The target is a Cupin type-2 domain-containing protein.

Target sequence: MTTLENSVIFDKGELITNDYFIGNAYLKMLVPEDTVYNCPIGNVTFEPGARNNWHIHDGGQILLVTGGTGYYQEEGQPAKLLKEGDVVTIPKDVKHWHGATKDSWFVHLAISTNVELGGTTWLEPVSDEHYDKL

Starting antibody Fv, numbered sequentially along each chain: VH: EVQLVQSGAEVKKPGASVKVSCKASGYTVAKYFTHWVRQAPGQGLEWIGYISIKYSSITYRRKFQGRVTMTADTSTSTVYMELSSLRSEDTAVYYCARQEEGASWFDYWGQGTLVTVSS VL: DVQVTQSPSSLSASVGDRVTITCRSSQSLKDLMGKDTLSWYLHKPGKAPQLLIYEGSKRFSGVPDRFSGSGSGTDFTLTISSLQPEDFATYYCQQMVSTPPTFGQGTKVEIK

Here is the predicted structure of the unmutated complex.
């Protein structure tokens, strides 16, 4: 399967250690919060099979896929397969998740929008049962 | 005025179940997270789990998995926590607490419900 | 689980004293956006816990300005600038960077 090393544009950063991710994922903040740009940007890297929990973004979010293959899914909708060059616009207050496929690393930029409305609310894990049926 | 009012004290025998209620007023209970936290005598605060109606999301602390059930009745603005297979170490004051989405804190708490489990 | 540890576990002070309580975490309490996910509560026996400070340093609505929070990442401090009789209580820090949320063991503040 395609490895991350063939498509890396930005620094992988540090392992995410909170319990809101299943498997290993990494974050490098490219544009931090608390700047005048009001638009935090992170580079997020998922190992094969890794994904975040279900969650919401109070101000929405934009994903720019820069490598590998992953999923994006809103609650009640089919998962979308994502590849390099795809753009996802995540509406406010929509329960969703994203992460790598079983066989590929997945890398995307995460652009936080309307940050004055709030941040991320983390919900339950995406179960193996749910994930394995994709 | 935001207020969480809990049901009264309970005395139970080992092996029984208890269902504690938390009635919300001054806000729409379905739009907020409701957490449950307990404090055993002489102990600190221990998180049990949460329920979110808006997002159809429930999470329990692992040690309570299989013994706790959280439910809600939006028509009465009430959230419930039921703990089964009670043991003496479940003797504690049980609190409900509110979390606004996007927050990393509990802004308002109920007054507590003493549950005593004695043989 | 992420652990938070308070110091001291108890203290005695007089009305008007400055009181300082620390909370230390086994790992950074910054969320992915860089916000500190640390809050402070006041708890009196038989009463609901009361939120004092959120996001490490922000005072909750209606909390007297003698209460302040400082610190970031792994080390946090609650300060009561001039202790009042009603401040006799146990104080807890709480992290929410990860599930489960966890509380410090508490700091009991007793009035001399």
């Amino acid at each position: 399967m395609t490895t991350l090393e063939n498509s890396v544009i930005f620094d992988k950063g540090e392992l995410i250690t909170n319990d809101y991710f299943i498997g290993n994922a990494y974050l490098k903040m490219l544009v931090p919060e608390d700047t005048v740009y009001n638009c935090p940007i992170g580079n997020v890297t998922f190992e094969p099979g890794a994904r975040n929990n279900w969650h919401i973004h109070d101000g929405g979010q934009i994903l720019l896929v820069t490598g590998g293959t992953g999923y994006y899914q809103e609650e009640g909708q089919p998962a979308k397969l994502l590849k390099e060059g795809d753009v996802v616009t995540i509406p406010k207050d929509v329960k969703h998740w994203h992460g790598a496929t079983k066989d590929s690393w997945f890398v995307h930029l995460a652009i936080s929008t309307n940050v004055e409305l709030g941040g991320t609310t983390w919900l339950e894990p995406v179960s193996d049962e749910h994930y394995d049926k994709l | 005025e935001v207020q969480l009012v809990q049901s009264g004290a309970e005395v139970k025998k080992p092996g029984a179940s208890v269902k504690v209620s938390c009635k919300a007023s001054g806000y729409t209970v379905a739009k907020y997270f409701t957490h449950w936290v307990r404090q055993a005598p002489g102990q600190g605060l221990e998180w049990i789990g949460y329920i979110s109606i808006k997002y159809s999301s429930i999470t329990y602390r692992r040690k309570f998995q299989g013994r706790v059930t959280m439910t809600a009745d939006t028509s009465t603005s009430t959230v419930y926590m039921e703990l089964s297979s009670l043991r003496s170490e479940d003797t504690a004051v049980y609190y409900c607490a509110r979390q606004e989405e996007g927050a990393s804190w509990f802004d308002y708490w109920g007054q507590g419900t003493l549950v005593t489990v004695s043989s | 689980d992420v652990q938070v540890t308070q110091s001291p576990s108890s203290l005695s002070a007089s009305v008007g004293d400055r009181v300082t309580i620390t909370c230390r975490s086994s790992q950074s309490l910054k969320d992915l956006m860089g916000k500190d996910t640390l809050s402070w509560y006041l708890h009196k026996p038989g009463k609901a816990p009361q939120l004092l400070i959120y996001e490490g340093s922000k005072r909750f609505s209606g909390v007297p300005d003698r209460f302040s929070g400082s610190g970031s990442g792994t080390d946090f401090t609650l300060t009561i600038s001039s202790l009042q009789p009603e401040d006799f209580a146990t104080y807890y820090c709480q992290q929410m960077v990860s599930t489960p949320p966890t509380f410090g063991q508490g700091t009991k503040v007793e009035i001399k």

All structures and binding effects described here come from computation, and confirming them would take experiments.

Round 1 tests VH S56M in CDR-H2, where the serine's backbone hydrogen-bonds to target K95. The mutation is predicted to impair binding severely. The variant has no reliable modelled pose, so its contacts are unknown, though the longer methionine may be hard to accommodate. The starting design remains the parent, the best design so far.

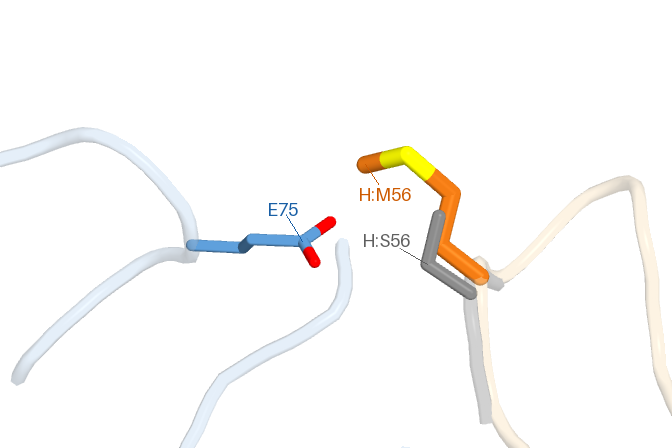
VH S56M with target E75; close-ups show the old side chain in gray, the new one in orange and target residues in blue. Dashes in these pictures mark polar contacts in a single prediction; the text counts only contacts that most of the models share.

Round 2 makes VH Y55G next door. This tyrosine rests against target I56, K95 and L123, and its backbone hydrogen-bonds to K95. Predicted affinity decreases sharply, and the antibody cannot be placed with confidence. Glycine probably costs both the ring's packing surface and some of the loop's rigidity.

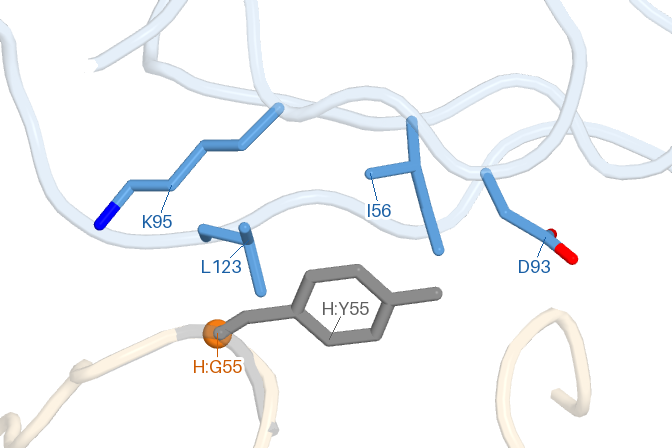
VH Y55G, laid onto the parent's pose, with target I56, D93, K95 and L123.

In round 3, VL G34E replaces a CDR-L1 glycine that only grazes target E33. The modelled interaction gets weaker. No dependable pose emerges, so repulsion between the new glutamate and target E33 is only a possible explanation.

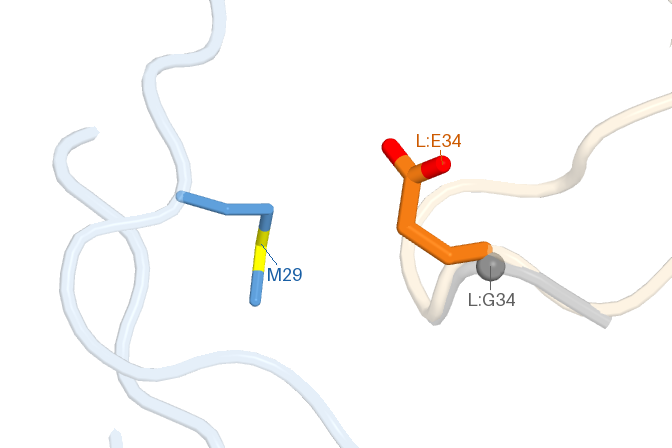
VL G34E with target M29.

Round 4 tries VL V97Y in CDR-L3, where valine makes marginal contact with target N18 and Y20. This is predicted to improve binding, and the variant becomes the parent. The tyrosine lies against target T17 and N18, hydrogen-bonding to T17 and the N18 backbone, while the VL T99 backbone gains a bond to target D19. The larger side chain seems to reach a loop that valine can hardly engage.

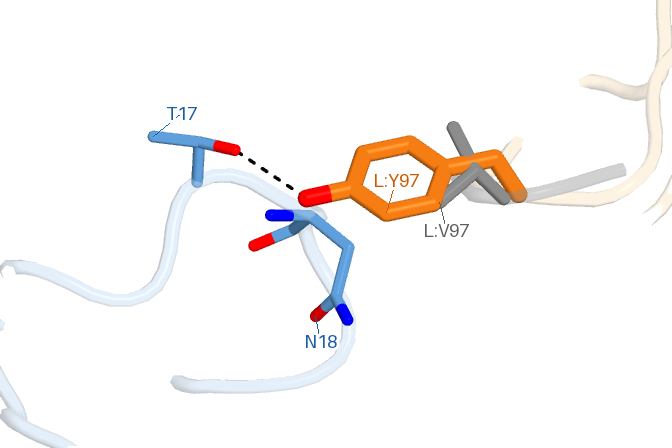
VL V97Y with target T17 and N18.

Round 5 introduces VH E101R in CDR-H3. The glutamate touches target T121 and sits near two other acids, target D58 and D93. Predicted affinity increases, and the mutation is carried forward. Arginine keeps the T121 contact, packs against D58 and forms salt bridges with both aspartates; VH Y55 also gains a hydrogen bond to target D93. Relief of charge repulsion is a likely reason.

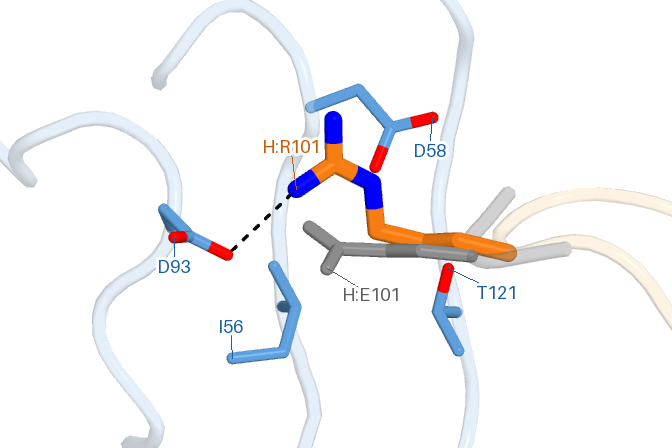
VH E101R with target I56, D58, D93 and T121.

Round 6 makes VH S52Y, at a CDR-H2 serine with no consistent target contact. The mutation is predicted to be advantageous and joins the parent. The new ring packs against target L123, and VH Y50 gains a hydrogen bond to the target E124 backbone. VH Y55 now packs against target D93 and bonds to its backbone instead of its side chain. VH K54 loses a salt bridge to target D93, and VH R101 its packing against target D58, but the added contacts apparently outweigh these losses.

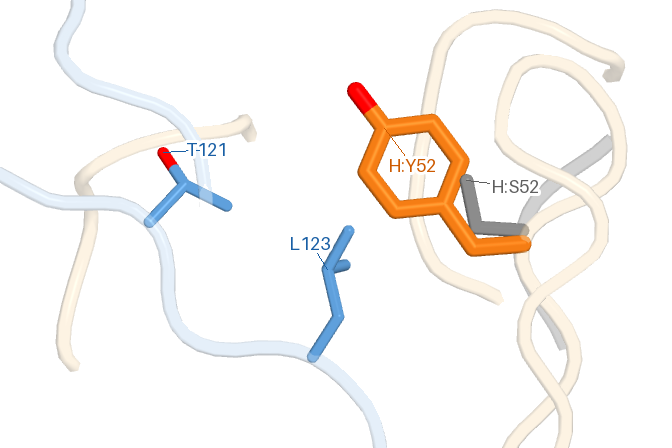
VH S52Y with target T121 and L123.

In round 7, VL M96W changes a CDR-L3 methionine whose backbone hydrogen-bonds to target Y20. It is predicted to be harmful, so the parent stands. Tryptophan only brushes Y20, and hydrogen bonds disappear between VL Q27 and target T17, VH S56 and target K95, and VH S57 and the target E124 backbone. Losses on both chains suggest that the bulky ring shifts how the whole Fv sits.

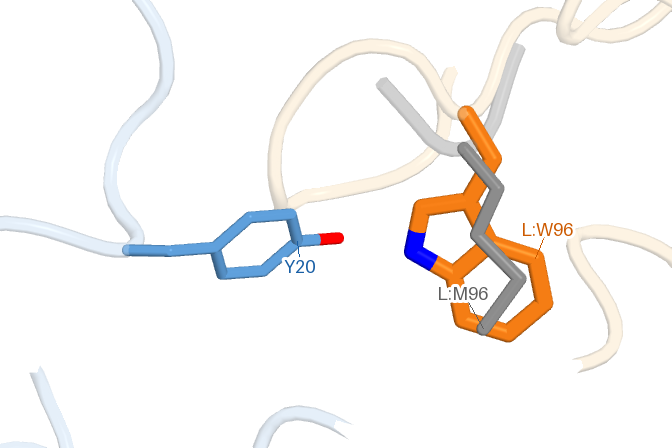
VL M96W with target Y20.

Round 8 tests VL Y97R, replacing the tyrosine that packs and hydrogen-bonds along target T17 and N18. The modelled interaction gets much weaker. Arginine touches N18 and makes a backbone hydrogen bond to target Y20, and VL S98 gains packing against target D19. However, position 97 loses target T17, VL L32 leaves target I16 and F21, and VH S57 loses its bond to the target E124 backbone. A flexible, charged chain appears to be a poor substitute for the flat ring.

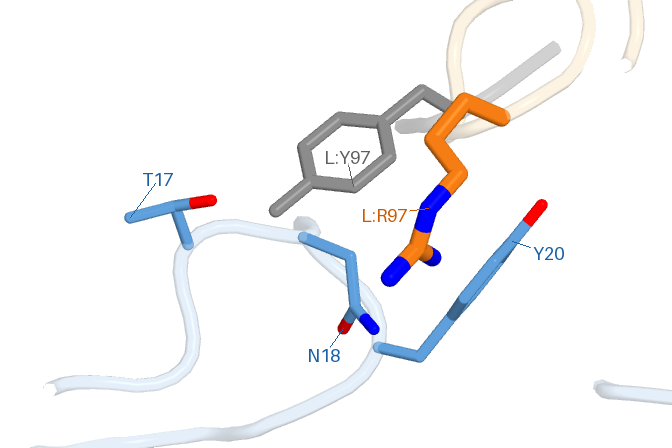
VL Y97R with target T17, N18 and Y20.

Round 9 makes VH S57Y in CDR-H2. The serine sits against target L123 and hydrogen-bonds to both the backbone and side chain of target E124. The mutation is predicted to be highly damaging. There is no trustworthy pose to inspect, but tyrosine carries its hydroxyl much farther from the backbone and probably cannot reproduce serine's close fit.

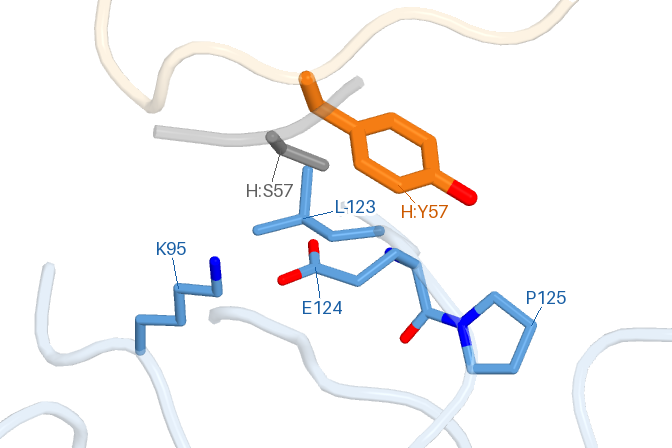
VH S57Y with target K95, L123, E124 and P125.

Round 10 tries VL M33R in CDR-L1, where methionine contacts target E33 and P40. Predicted affinity is essentially unchanged, and the parent keeps methionine. Arginine packs against target E33 and forms a salt bridge with it, but gives up P40. The gain and loss may cancel, especially as charged groups must shed water to pair.

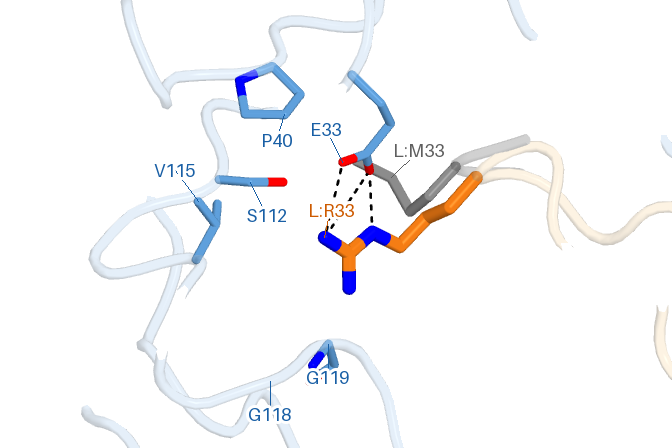
VL M33R with target E33, P40, S112, V115, G118 and G119.

In round 11, VH R101K replaces the arginine that bridges target D58 and D93 and touches target T121. The swap is predicted to be tolerated, with no clear gain, and is not adopted. Lysine makes the same contacts, although VH Y55 loses its packing and hydrogen bond at target D93. Arginine's particular shape therefore seems unnecessary.

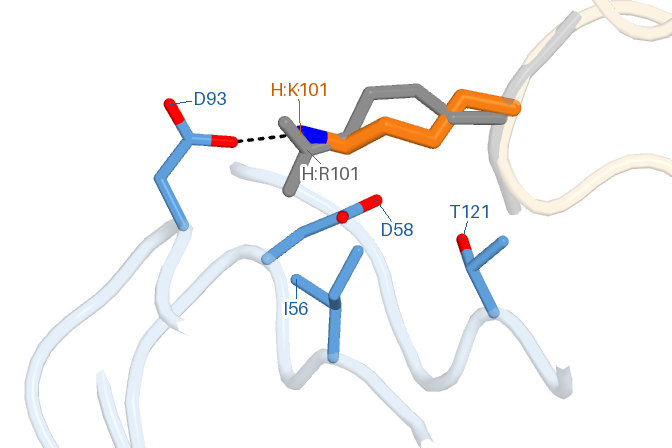
VH R101K with target I56, D58, D93 and T121.

Round 12 applies VH R101E to that same salt-bridging arginine, restoring the starting residue. This is predicted to impair binding. Glutamate still touches target T121, but again puts negative charge beside target D58 and D93. With no contact changes seen elsewhere, the result supports the electrostatic reading of round 5.

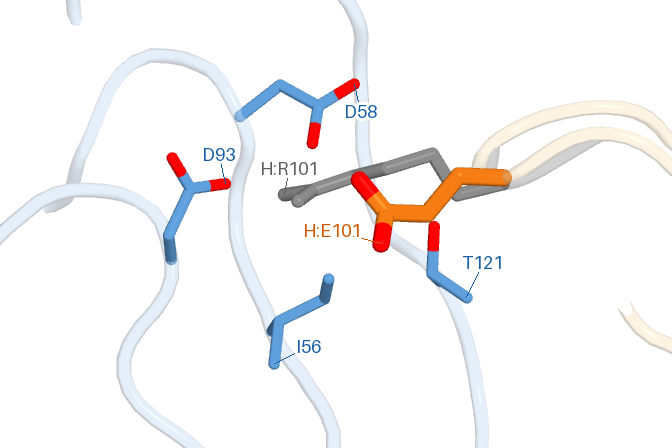
VH R101E with target I56, D58, D93 and T121.

Round 13 makes VL Y97F, removing the hydroxyl from the tyrosine that hydrogen-bonds to target T17 and the N18 backbone. The mutation is predicted to be harmless but no improvement, so tyrosine stays. Phenylalanine loses those bonds while still lying against both residues. Taken with the valine and arginine variants, this suggests that ring packing supplies most of the benefit.

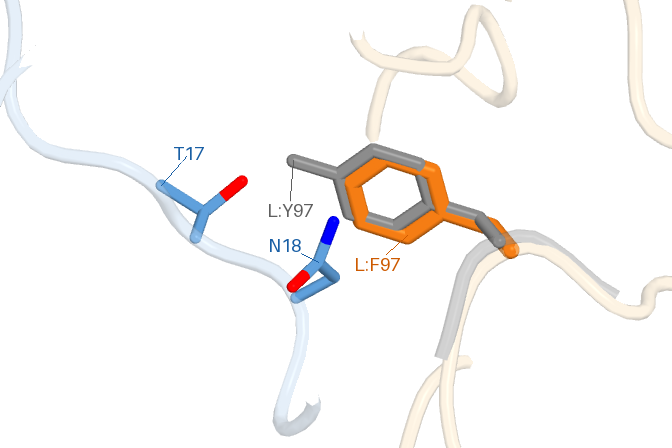
VL Y97F with target T17 and N18.

Round 14 tests VH Y50I in CDR-H2, where tyrosine hydrogen-bonds to the target E124 backbone. Predicted affinity decreases steeply. Isoleucine makes no lasting target contact, VH Y55 loses its hold on target D93, and VH S56 loses its bond to target K95, although VH R101 gains one to target T121. The tyrosine may help position CDR-H2 as well as making its own bond.

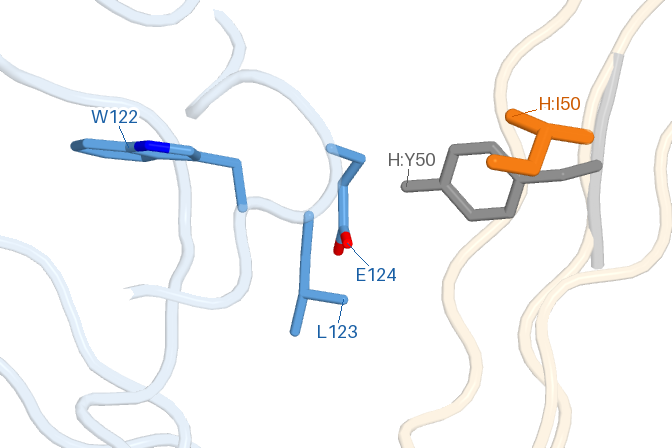
VH Y50I with target W122, L123 and E124.

In round 15, VH R101H exchanges the arginine paired with target D58 and D93 for histidine. The modelled interaction is about as strong as before, and the parent is retained. Histidine hydrogen-bonds to D58 and touches target T121 without forming salt bridges, and VH Y55 loses its bond to the target D93 backbone. Since histidine is mostly uncharged at neutral pH, offering a hydrogen-bond donor without repulsion may be enough here.

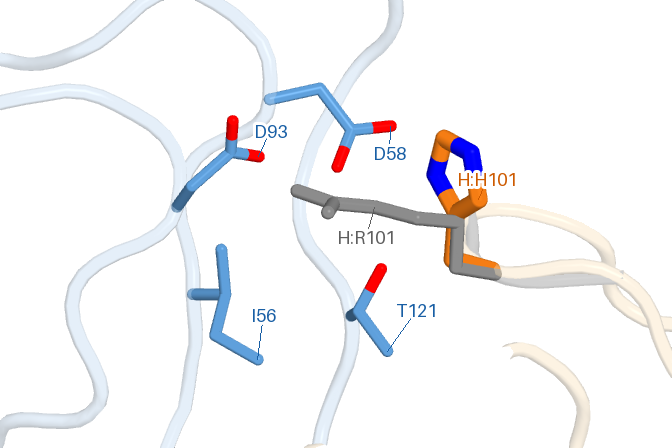
VH R101H with target I56, D58, D93 and T121.

Round 16 tries VH F33Y, adding a hydroxyl to the CDR-H1 ring that rests on target T121 and L123. It is predicted to be very harmful. Tyrosine keeps both contacts and adds a hydrogen bond to the target W122 backbone. VH Y55 stops packing against target D93 and bonds to its side chain instead of its backbone. These modest changes do not explain so large an effect.

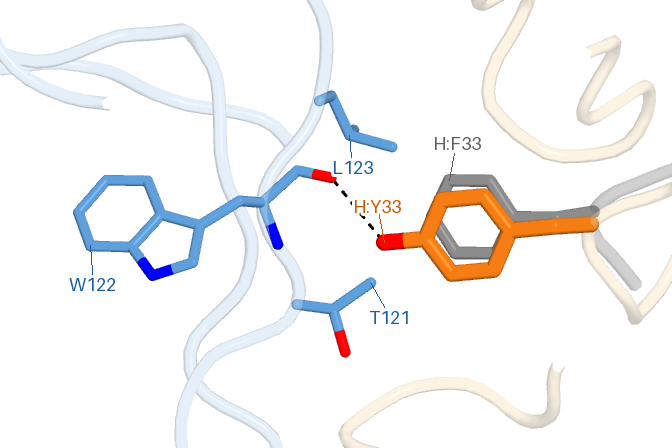
VH F33Y with target T121, W122 and L123.

Round 17 makes VH S57H, at the serine that touches target L123 and hydrogen-bonds to target E124. The modelled interaction gets far weaker. Histidine packs against both residues but makes none of serine's hydrogen bonds. VH Y50 also loses its bond to the target E124 backbone, and VH Y55 loses its packing against target D93 and its bond to target K95. Together with the tyrosine variant, this suggests that a ring at VH 57 crowds a closely fitted loop.

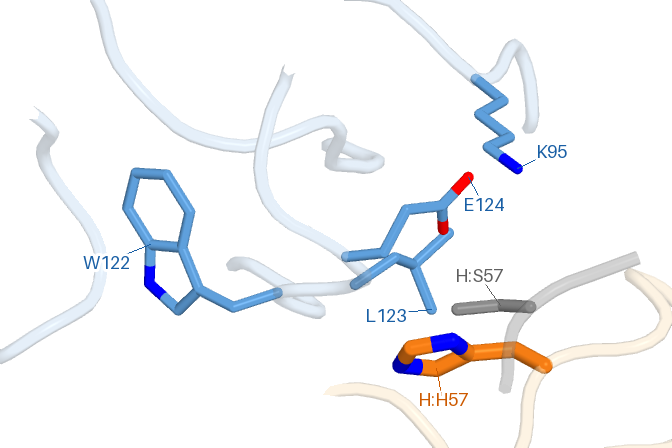
VH S57H with target K95, W122, L123 and E124.

The best design overall is VL V97Y + VH E101R + VH S52Y. Its predicted binding is far better than the starting design's, and its interface is modelled with confidence.

Its sequence: VH: EVQLVQSGAEVKKPGASVKVSCKASGYTVAKYFTHWVRQAPGQGLEWIGYIYIKYSSITYRRKFQGRVTMTADTSTSTVYMELSSLRSEDTAVYYCARQERGASWFDYWGQGTLVTVSS VL: DVQVTQSPSSLSASVGDRVTITCRSSQSLKDLMGKDTLSWYLHKPGKAPQLLIYEGSKRFSGVPDRFSGSGSGTDFTLTISSLQPEDFATYYCQQMYSTPPTFGQGTKVEIK

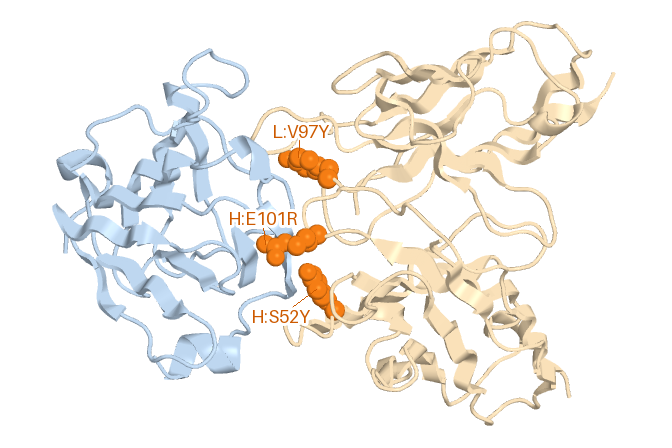
The whole final complex, with the target in pale blue, the binder in pale orange and side chains that differ from the start as orange spheres.

Against this target, the predictions favor aromatic side chains around the strand running from target T121 to E124. VH F33, Y52 and Y55 all meet target L123, with VH Y55 also covering target I56, D93 and K95, while VH Y50 reaches the target E124 backbone. Beside these rings, small serines are preferred at VH 56 and 57. Facing target D58 and D93, VH 101 does best with a positive or hydrogen-bond-donating side chain: arginine, lysine and histidine fare similarly.

On VL, the predictions favor an aromatic ring at 97, either tyrosine or phenylalanine, against target T17 and N18. Methionine at VL 96 and glycine at VL 34 are worth keeping, while VL 33 accepts methionine or arginine. VL L32 covers target I16, F21 and L27, though no mutation tests its importance.

The changes to avoid, by these predictions, are glutamate at VH 101 or VL 34, added bulk at VH 56, VH 57 or VL 96, loss of the ring at VH 50, VH 55 or VL 97, and a hydroxyl on VH F33. An extra hydrogen bond or salt bridge does not by itself raise predicted affinity, so weigh each new contact against what happens across the rest of the interface.